Interviewer: The surface this minibinder covers is a helical stretch and a few neighboring residues on a putative gamma-glutamylcyclotransferase from Mortierellaceae.

The target sequence is: MTDPHPCFFYGSLMSTRVLNSVTRPGPEANLYTVPAAIRGYVRYSYHNEPYPGMIATKEEGCIVEGLLVFGHSLMDRFRLDQFEGSEYTREILSVKVLAPVPGDFNVMNGKKPLAAGDVIQSYVYVFTGPHAHLDQSRPWDYEAFKRDHLELWMSTSSDFV

The starting binder is: MKNYTKEQLREIVEKNPTLREAAEEIGEEKFDLFVEFMNGTDDDISTDIEIGEAFLQFIEENQ

Predicted structure:
């Protein structure tokens, strides 16, 4: 059995509403969320869609901030895989935590507590579809997504309807 | 009553990375039992999502 990794979200799944609609957590769920960042990637808007894609870059100093979630089950990972689809690939990448994590959630590292600045391995859904599907002139903005797009997208997209 | 082939169920499982990894871990013998389980159930399970969830539930119940 592979060690369980947390999952790093940089796009629409940073919204608790979106994440819960996908994983449908029961009362037994025990999840922990911290802010986190990944180095060496850039996040662009997907053409004509409200969500983003993240791709690797050789450009120095590029960081994508997001949320790291611990405690997902095997069923949760299956549901996330289904939601992300064929243009995103679940990879294991290094991610820096930006706030402390209680040891109980850090199962893959012997339940050692994590401090802000610590780096751990995480699942990440990297965009691996055609780069032409990303608008590389338009960086993706989570706050604008929440303000301007979230409600309409969740009410009209076949992913949620 | 459904009539699932091993090939149909394998194809669905192989599309999803989580299901593929789980199938590799349990092995061929337990996968054959899953196929028997799906063909013996009265439930109308038809979508890829429903089949994937049934597979993970089968694994959990047959550990």

What is that surface like?

Designer: The target's helical stretch presents hydrophobic L74, M75 and F78 among charged and polar R77, R79, D81 and Q82. Its R24 lies in a loop and its R90 on a strand. The 63-residue binder meets them with helix 2, the loop before it, and helix 4. All the structures and outcomes here come from computational prediction, and none is measured. Each round changes the parent, meaning the best binder so far, and is compared with it.

Interviewer: We begin with P17->G and E53->D. What happens?

Designer: Predicted affinity decreases. In binder helix 2, P17 rests against target D81, which glycine only grazes. In helix 4, E53 forms salt bridges with target R24 and R79 and lies against M75 and F78. Aspartate keeps only R79 and M75, perhaps because it is shorter, though either change could cause the decline.

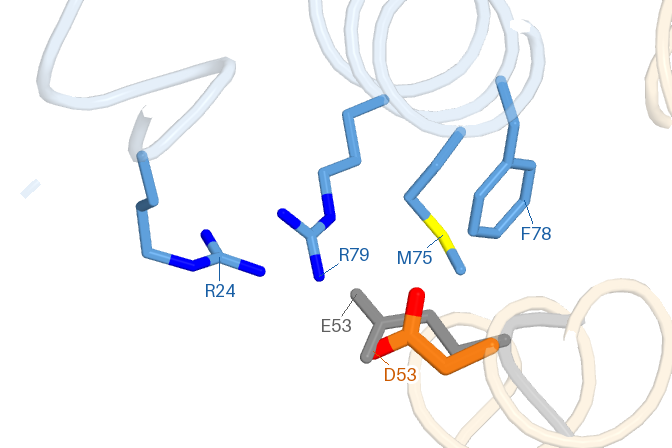
E53->D, with the old side chain gray, the new one orange, and target R24, M75, F78 and R79 blue. Dashes in these pictures mark polar contacts in a single prediction; the discussion ignores those that don't recur across predictions.

Interviewer: What about N16->D, E21->I and E53->R?

Designer: The modelled interaction gets much weaker, and the binder has no reliable placement. In the parent, loop residue N16 hydrogen-bonds to target Q82 and the F78 backbone, while E21 in helix 2 pairs with target R90. Arginine at 53 might be repelled by the target's arginines, but its share is unclear.

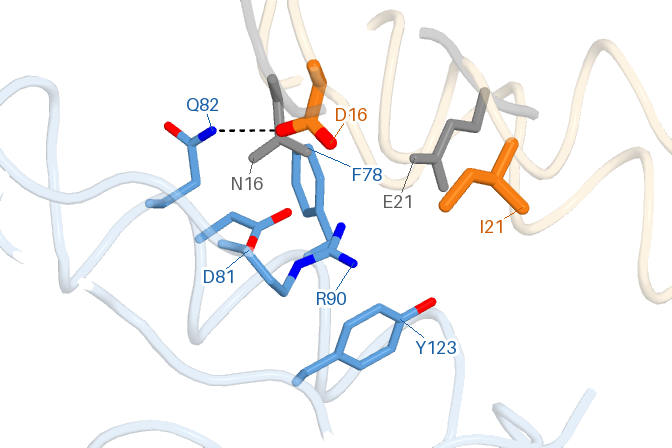
N16->D and E21->I, with target F78, D81, Q82, R90 and Y123.

Interviewer: And D42->E?

Designer: It is predicted to be harmless, with no gain, so the parent stays. Neither acid at this loop position makes lasting contact with the target.

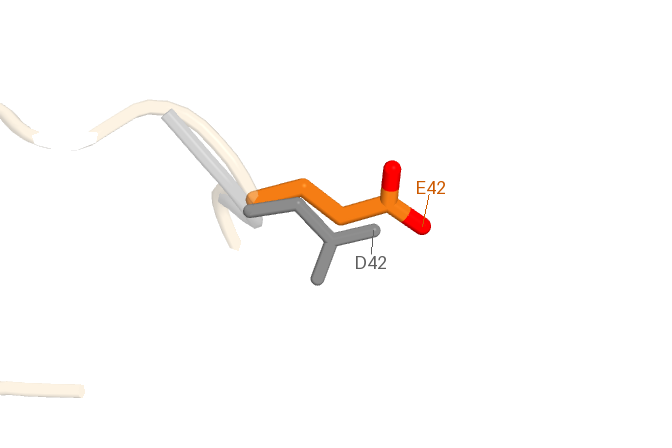
D42->E, with no target residue close enough to draw.

Interviewer: How does A22->E, in helix 2, fare?

Designer: It is expected to enhance affinity, and it is carried forward. Alanine has no steady partner, whereas glutamate lies against target L74, probably using the carbon stem of its longer side chain. Elsewhere, binder I49 gains contact with target F78, while N16 loses its packing with target D81 and E21 its bridge to R90. The benefit may involve that wider adjustment.

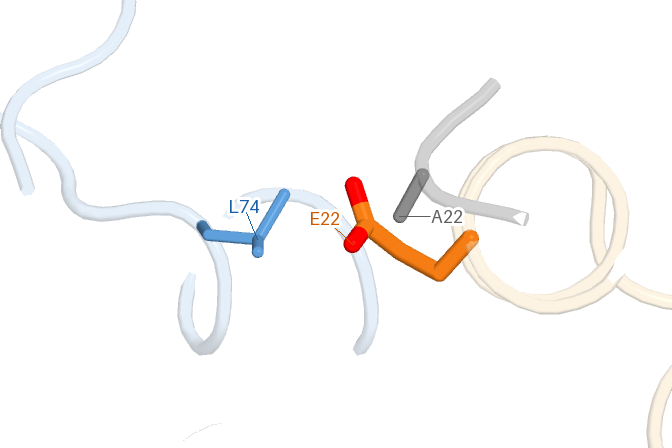
A22->E beside target L74.

Interviewer: Next come E21->Q, D48->E and L56->H.

Designer: Predicted affinity falls sharply, leaving no trustworthy pose. The parent's E21 and D48 only brush the target, but L56 in helix 4 sits against target M75 and F78. Polar histidine may suit that greasy patch poorly, although this round cannot single it out.

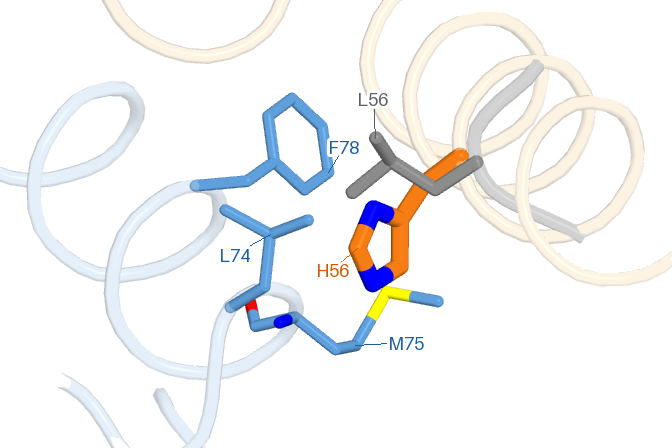
L56->H laid onto the earlier design's pose, with target L74, M75 and F78.

Interviewer: What does L19->Y do alone?

Designer: It is predicted to be very harmful. L19, in helix 2, packs against target F78, and with tyrosine the binder cannot be placed with confidence. My inference is that the space fits leucine but not a larger, rigid ring with a polar tip.

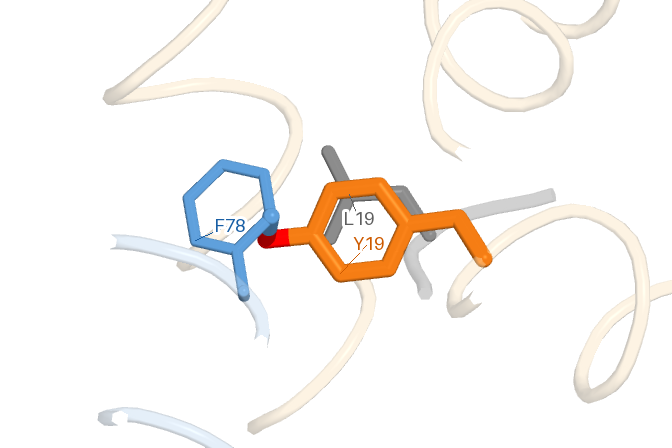
L19->Y beside target F78.

Interviewer: And M1->P, at the start of the chain?

Designer: Predicted affinity is essentially unchanged, and the change is not kept. Neither residue engages the target. Binder I49 picks up contact with target Q82, without evident benefit.

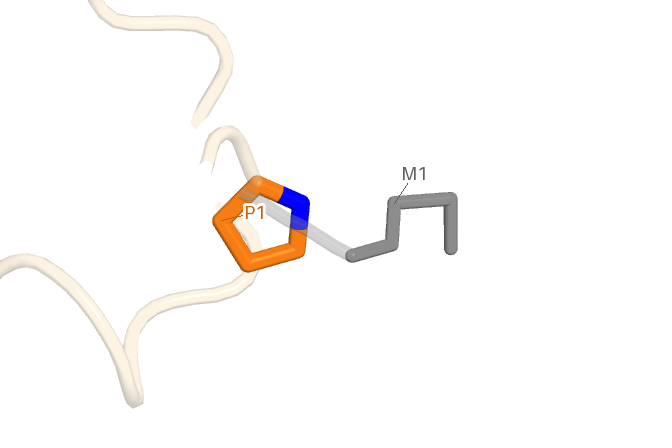
M1->P, with the old binder laid onto the new pose and no target residue near enough to draw.

Interviewer: What comes of Y4->F, E25->I and E61->D?

Designer: The modelled interaction gets stronger, and all three enter the parent. They sit in a loop, helix 2 and helix 4, respectively. None has a steady target contact before or after, so the contacts do not explain the gain.

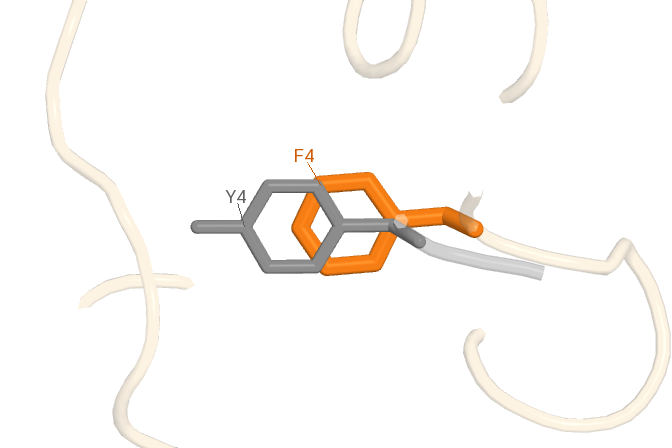
Y4->F, with no target residue within drawing range.

Interviewer: Now P17->L, L19->F and E53->H?

Designer: Together they are expected to reduce affinity greatly, and no dependable pose emerges. They replace the proline against target D81, the leucine against F78 and the acid bridging R24 and R79. A ring at 19 recalls the tyrosine result, but any of the three could be responsible.

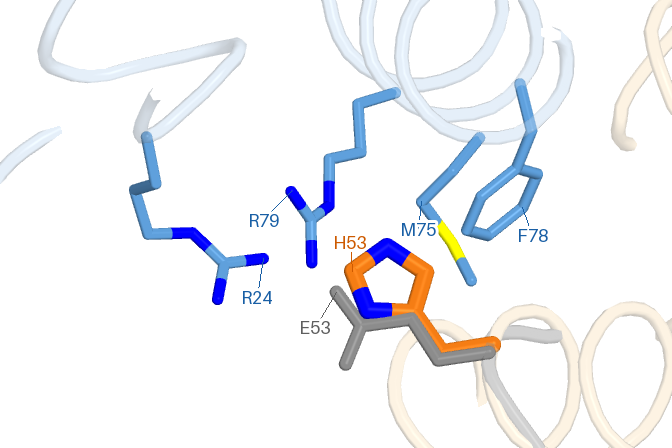
E53->H laid onto the earlier design's pose, with target R24, M75, F78 and R79.

Interviewer: How about N3->D with I49->M?

Designer: Predicted affinity increases, making this the new parent. Loop position 3 has no steady partner either way. In helix 4, isoleucine contacts target F78, while methionine reaches both F78 and Q82. Its longer, flexible chain is a plausible reason, though the two changes are not separated.

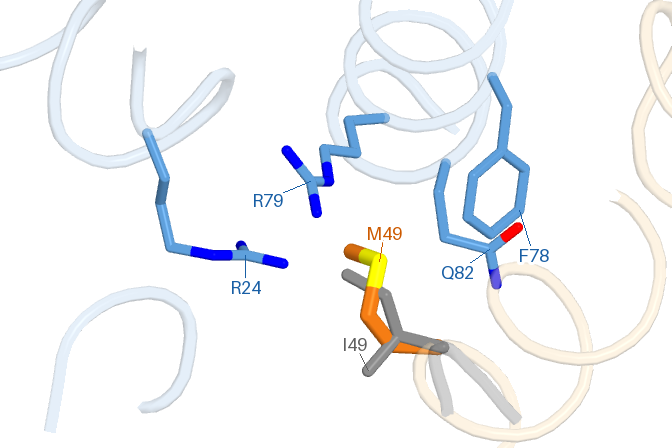
I49->M among target R24, F78, R79 and Q82.

Interviewer: What follows from E53->N and Q63->N?

Designer: The pair is predicted to be strongly harmful. Position 63, at the binder's end, has no lasting target contact. Neutral, shorter N53 loses both salt bridges and only skims target M75, F78 and R79, which makes it the likelier cause.

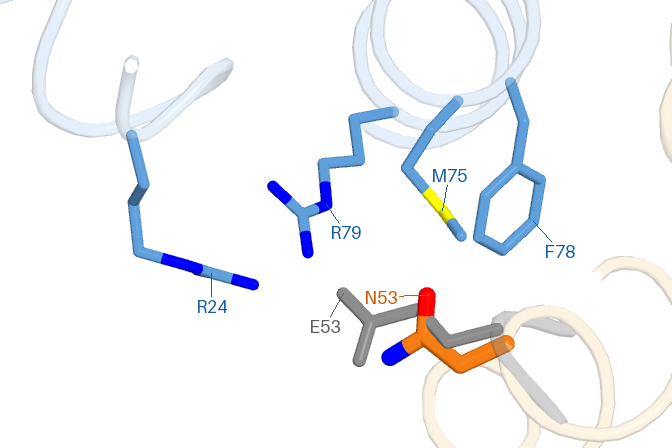
E53->N with target R24, M75, F78 and R79.

Interviewer: And E22->Q, I25->E and M49->I?

Designer: The modelled interaction weakens. Glutamine at 22 still meets target L74, and position 25 still has no steady partner. Restoring isoleucine at 49 keeps target F78 but gives up Q82. That fits a useful role for methionine without isolating it.

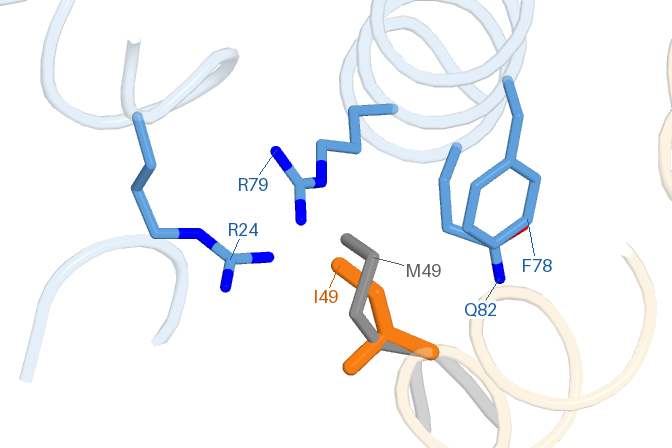
M49->I among target R24, F78, R79 and Q82.

Interviewer: What about P17->I by itself?

Designer: Predicted affinity drops steeply. Isoleucine leans on target R90 instead of D81, and binder T18 and E21 lose their hydrogen bond and salt bridge, respectively, to target R77. Proline's constrained ring may hold the start of helix 2 where those neighbors can reach their partners.

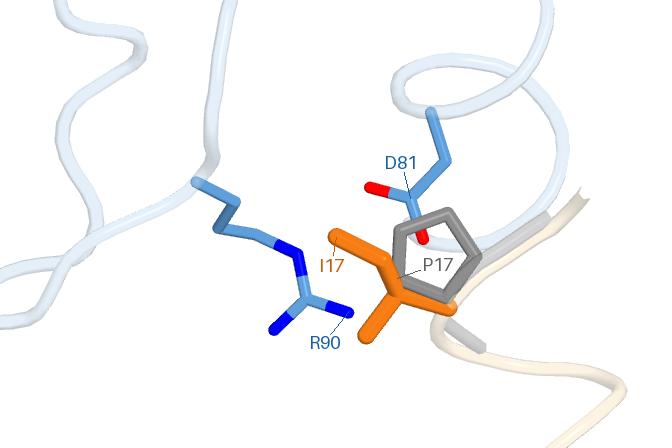
P17->I beside target D81 and R90.

Interviewer: And E53->K by itself?

Designer: That is expected to reduce affinity severely. Lysine still touches target M75, but puts a positive charge near R24 and R79, where glutamate makes salt bridges. The links from binder T18 and E21 to target R77 also disappear. Repulsion replacing attraction is the natural reading.

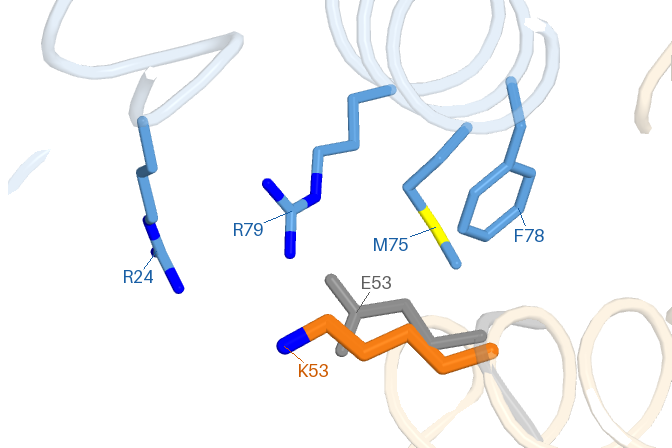
E53->K with target R24, M75, F78 and R79.

Interviewer: How do L19->V, E21->D and D48->N turn out?

Designer: The modelled interaction becomes far weaker. Valine still contacts target F78, though it offers less surface than leucine. Aspartate at 21 loses the bridge to target R77, possibly for lack of reach. Position 48 in helix 4 is marginal with either residue. The blame cannot be divided among them.

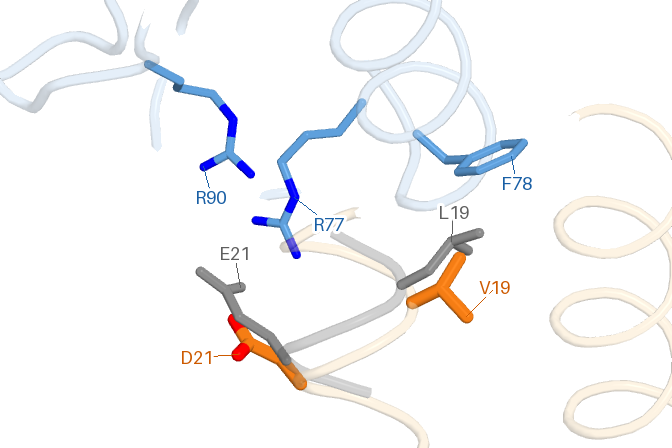
L19->V and E21->D, with target R77, F78 and R90.

Interviewer: Then P17->K, G52->P and L56->I?

Designer: These are predicted to be highly harmful. Lysine trades packing against target D81 for a hydrogen bond to the R90 backbone. Binder T18 leaves target L74 and F78 to pack against R77, and E21 switches from R77 to R90. I56 keeps leucine's partners, and P52 presses on target F78, which glycine hardly reaches. Proline may strain helix 4, however, so a new contact need not be a benefit.

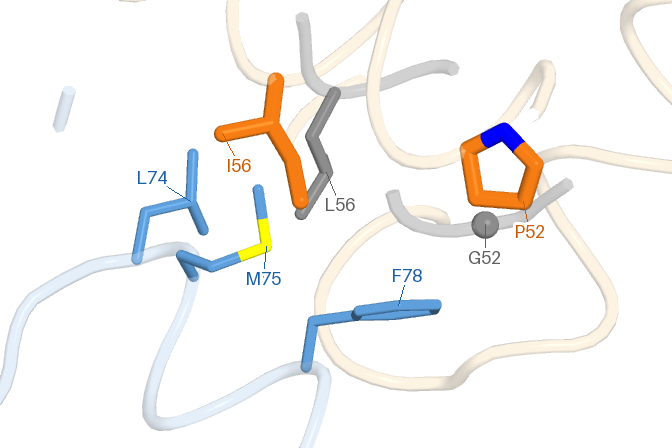
L56->I and G52->P, with target L74, M75 and F78.

Interviewer: What is the effect of L56->E?

Designer: Predicted affinity decreases. Leucine covers target L74, M75 and F78, while glutamate misses F78, and binder T18 and E22 both lose L74. A charged group probably makes a poor cover for this hydrophobic patch.

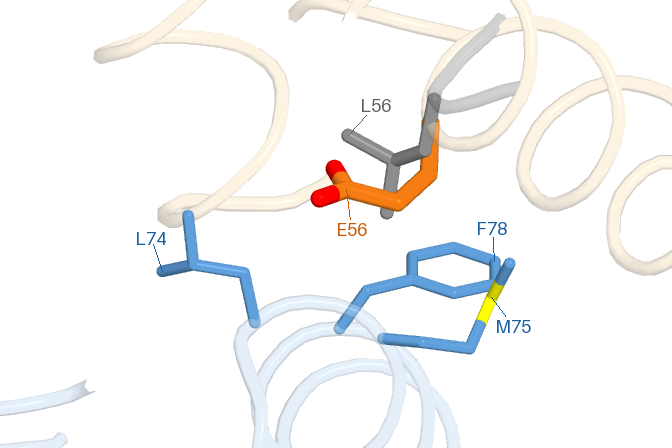
L56->E beside target L74, M75 and F78.

Interviewer: What about T18->V and M49->T?

Designer: They are expected to reduce affinity by a wide margin. T18 in helix 2 hydrogen-bonds to target R77, D81 and R90. Valine is similar in size but lacks the hydroxyl, and merely packs against L74 and R77. T49 hydrogen-bonds to target Q82 but loses F78. Binder N16 also swaps its hydrogen bonds for one to target D81, which P17 no longer touches. Both changes may contribute.

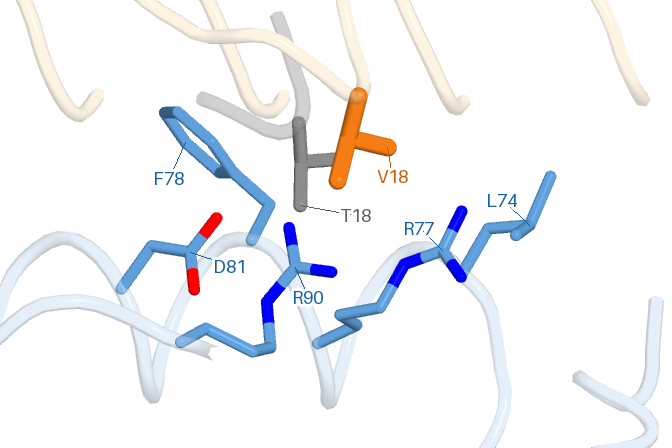
T18->V with target L74, R77, F78, D81 and R90.

Interviewer: And L19->I with M49->L?

Designer: The modelled interaction gets weaker. Position 19 still meets target F78, and position 49 still meets F78 and Q82, so the contacts offer no explanation. Finer differences in shape may matter.

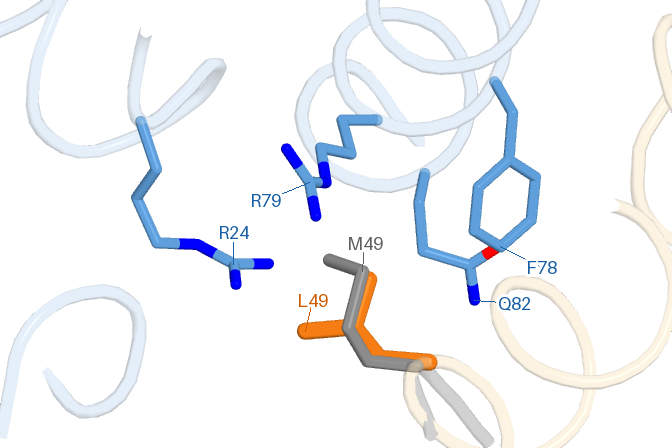
M49->L among target R24, F78, R79 and Q82.

Interviewer: Which design is best overall?

Designer: The parent carrying N3->D, Y4->F, A22->E, E25->I, I49->M and E61->D. Its predicted affinity is far higher than the starting binder's, and its interface is modelled with confidence.

Its sequence is: MKDFTKEQLREIVEKNPTLREEAEIIGEEKFDLFVEFMNGTDDDISTDMEIGEAFLQFIEDNQ

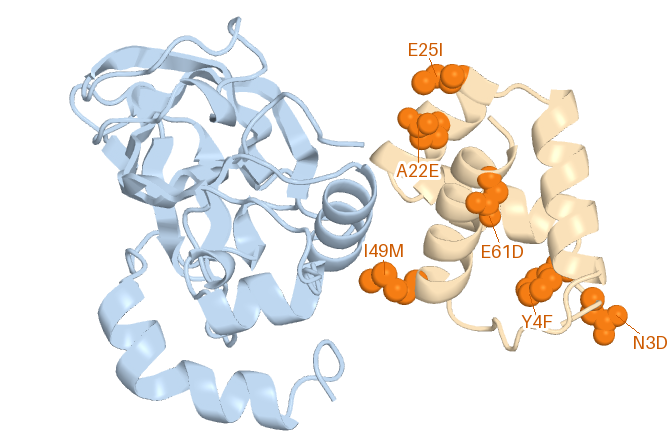
The final complex, with the target pale blue, the binder pale orange and side chains that differ from the start as orange spheres.

Interviewer: So what does this target want from a binder?

Designer: The predictions favor hydrophobic cover around target F78, supplied by binder L19, M49 and L56. L56 also covers target L74 and M75, and E22 adds contact with L74. The case for methionine at 49 rests on combined changes.

Around that core, they favor well-placed polar groups. Binder E53 has both the negative charge and the length to bridge target R24 and R79, and every variant replacing it fares worse. At the start of helix 2, P17 sits against target D81, flanked by N16, which hydrogen-bonds to target Q82 and the F78 backbone, and T18, which bonds to R77, D81 and R90. Binder E21 adds a salt bridge to target R77, though it is never changed alone.

The predictions argue against positive charge at binder position 53, tyrosine at 19, isoleucine at 17 and glutamate at 56. With less certainty, because other changes come along, they also discourage shortening E53, removing the T18 hydroxyl, or exchanging L19 even for a similar hydrophobic side chain.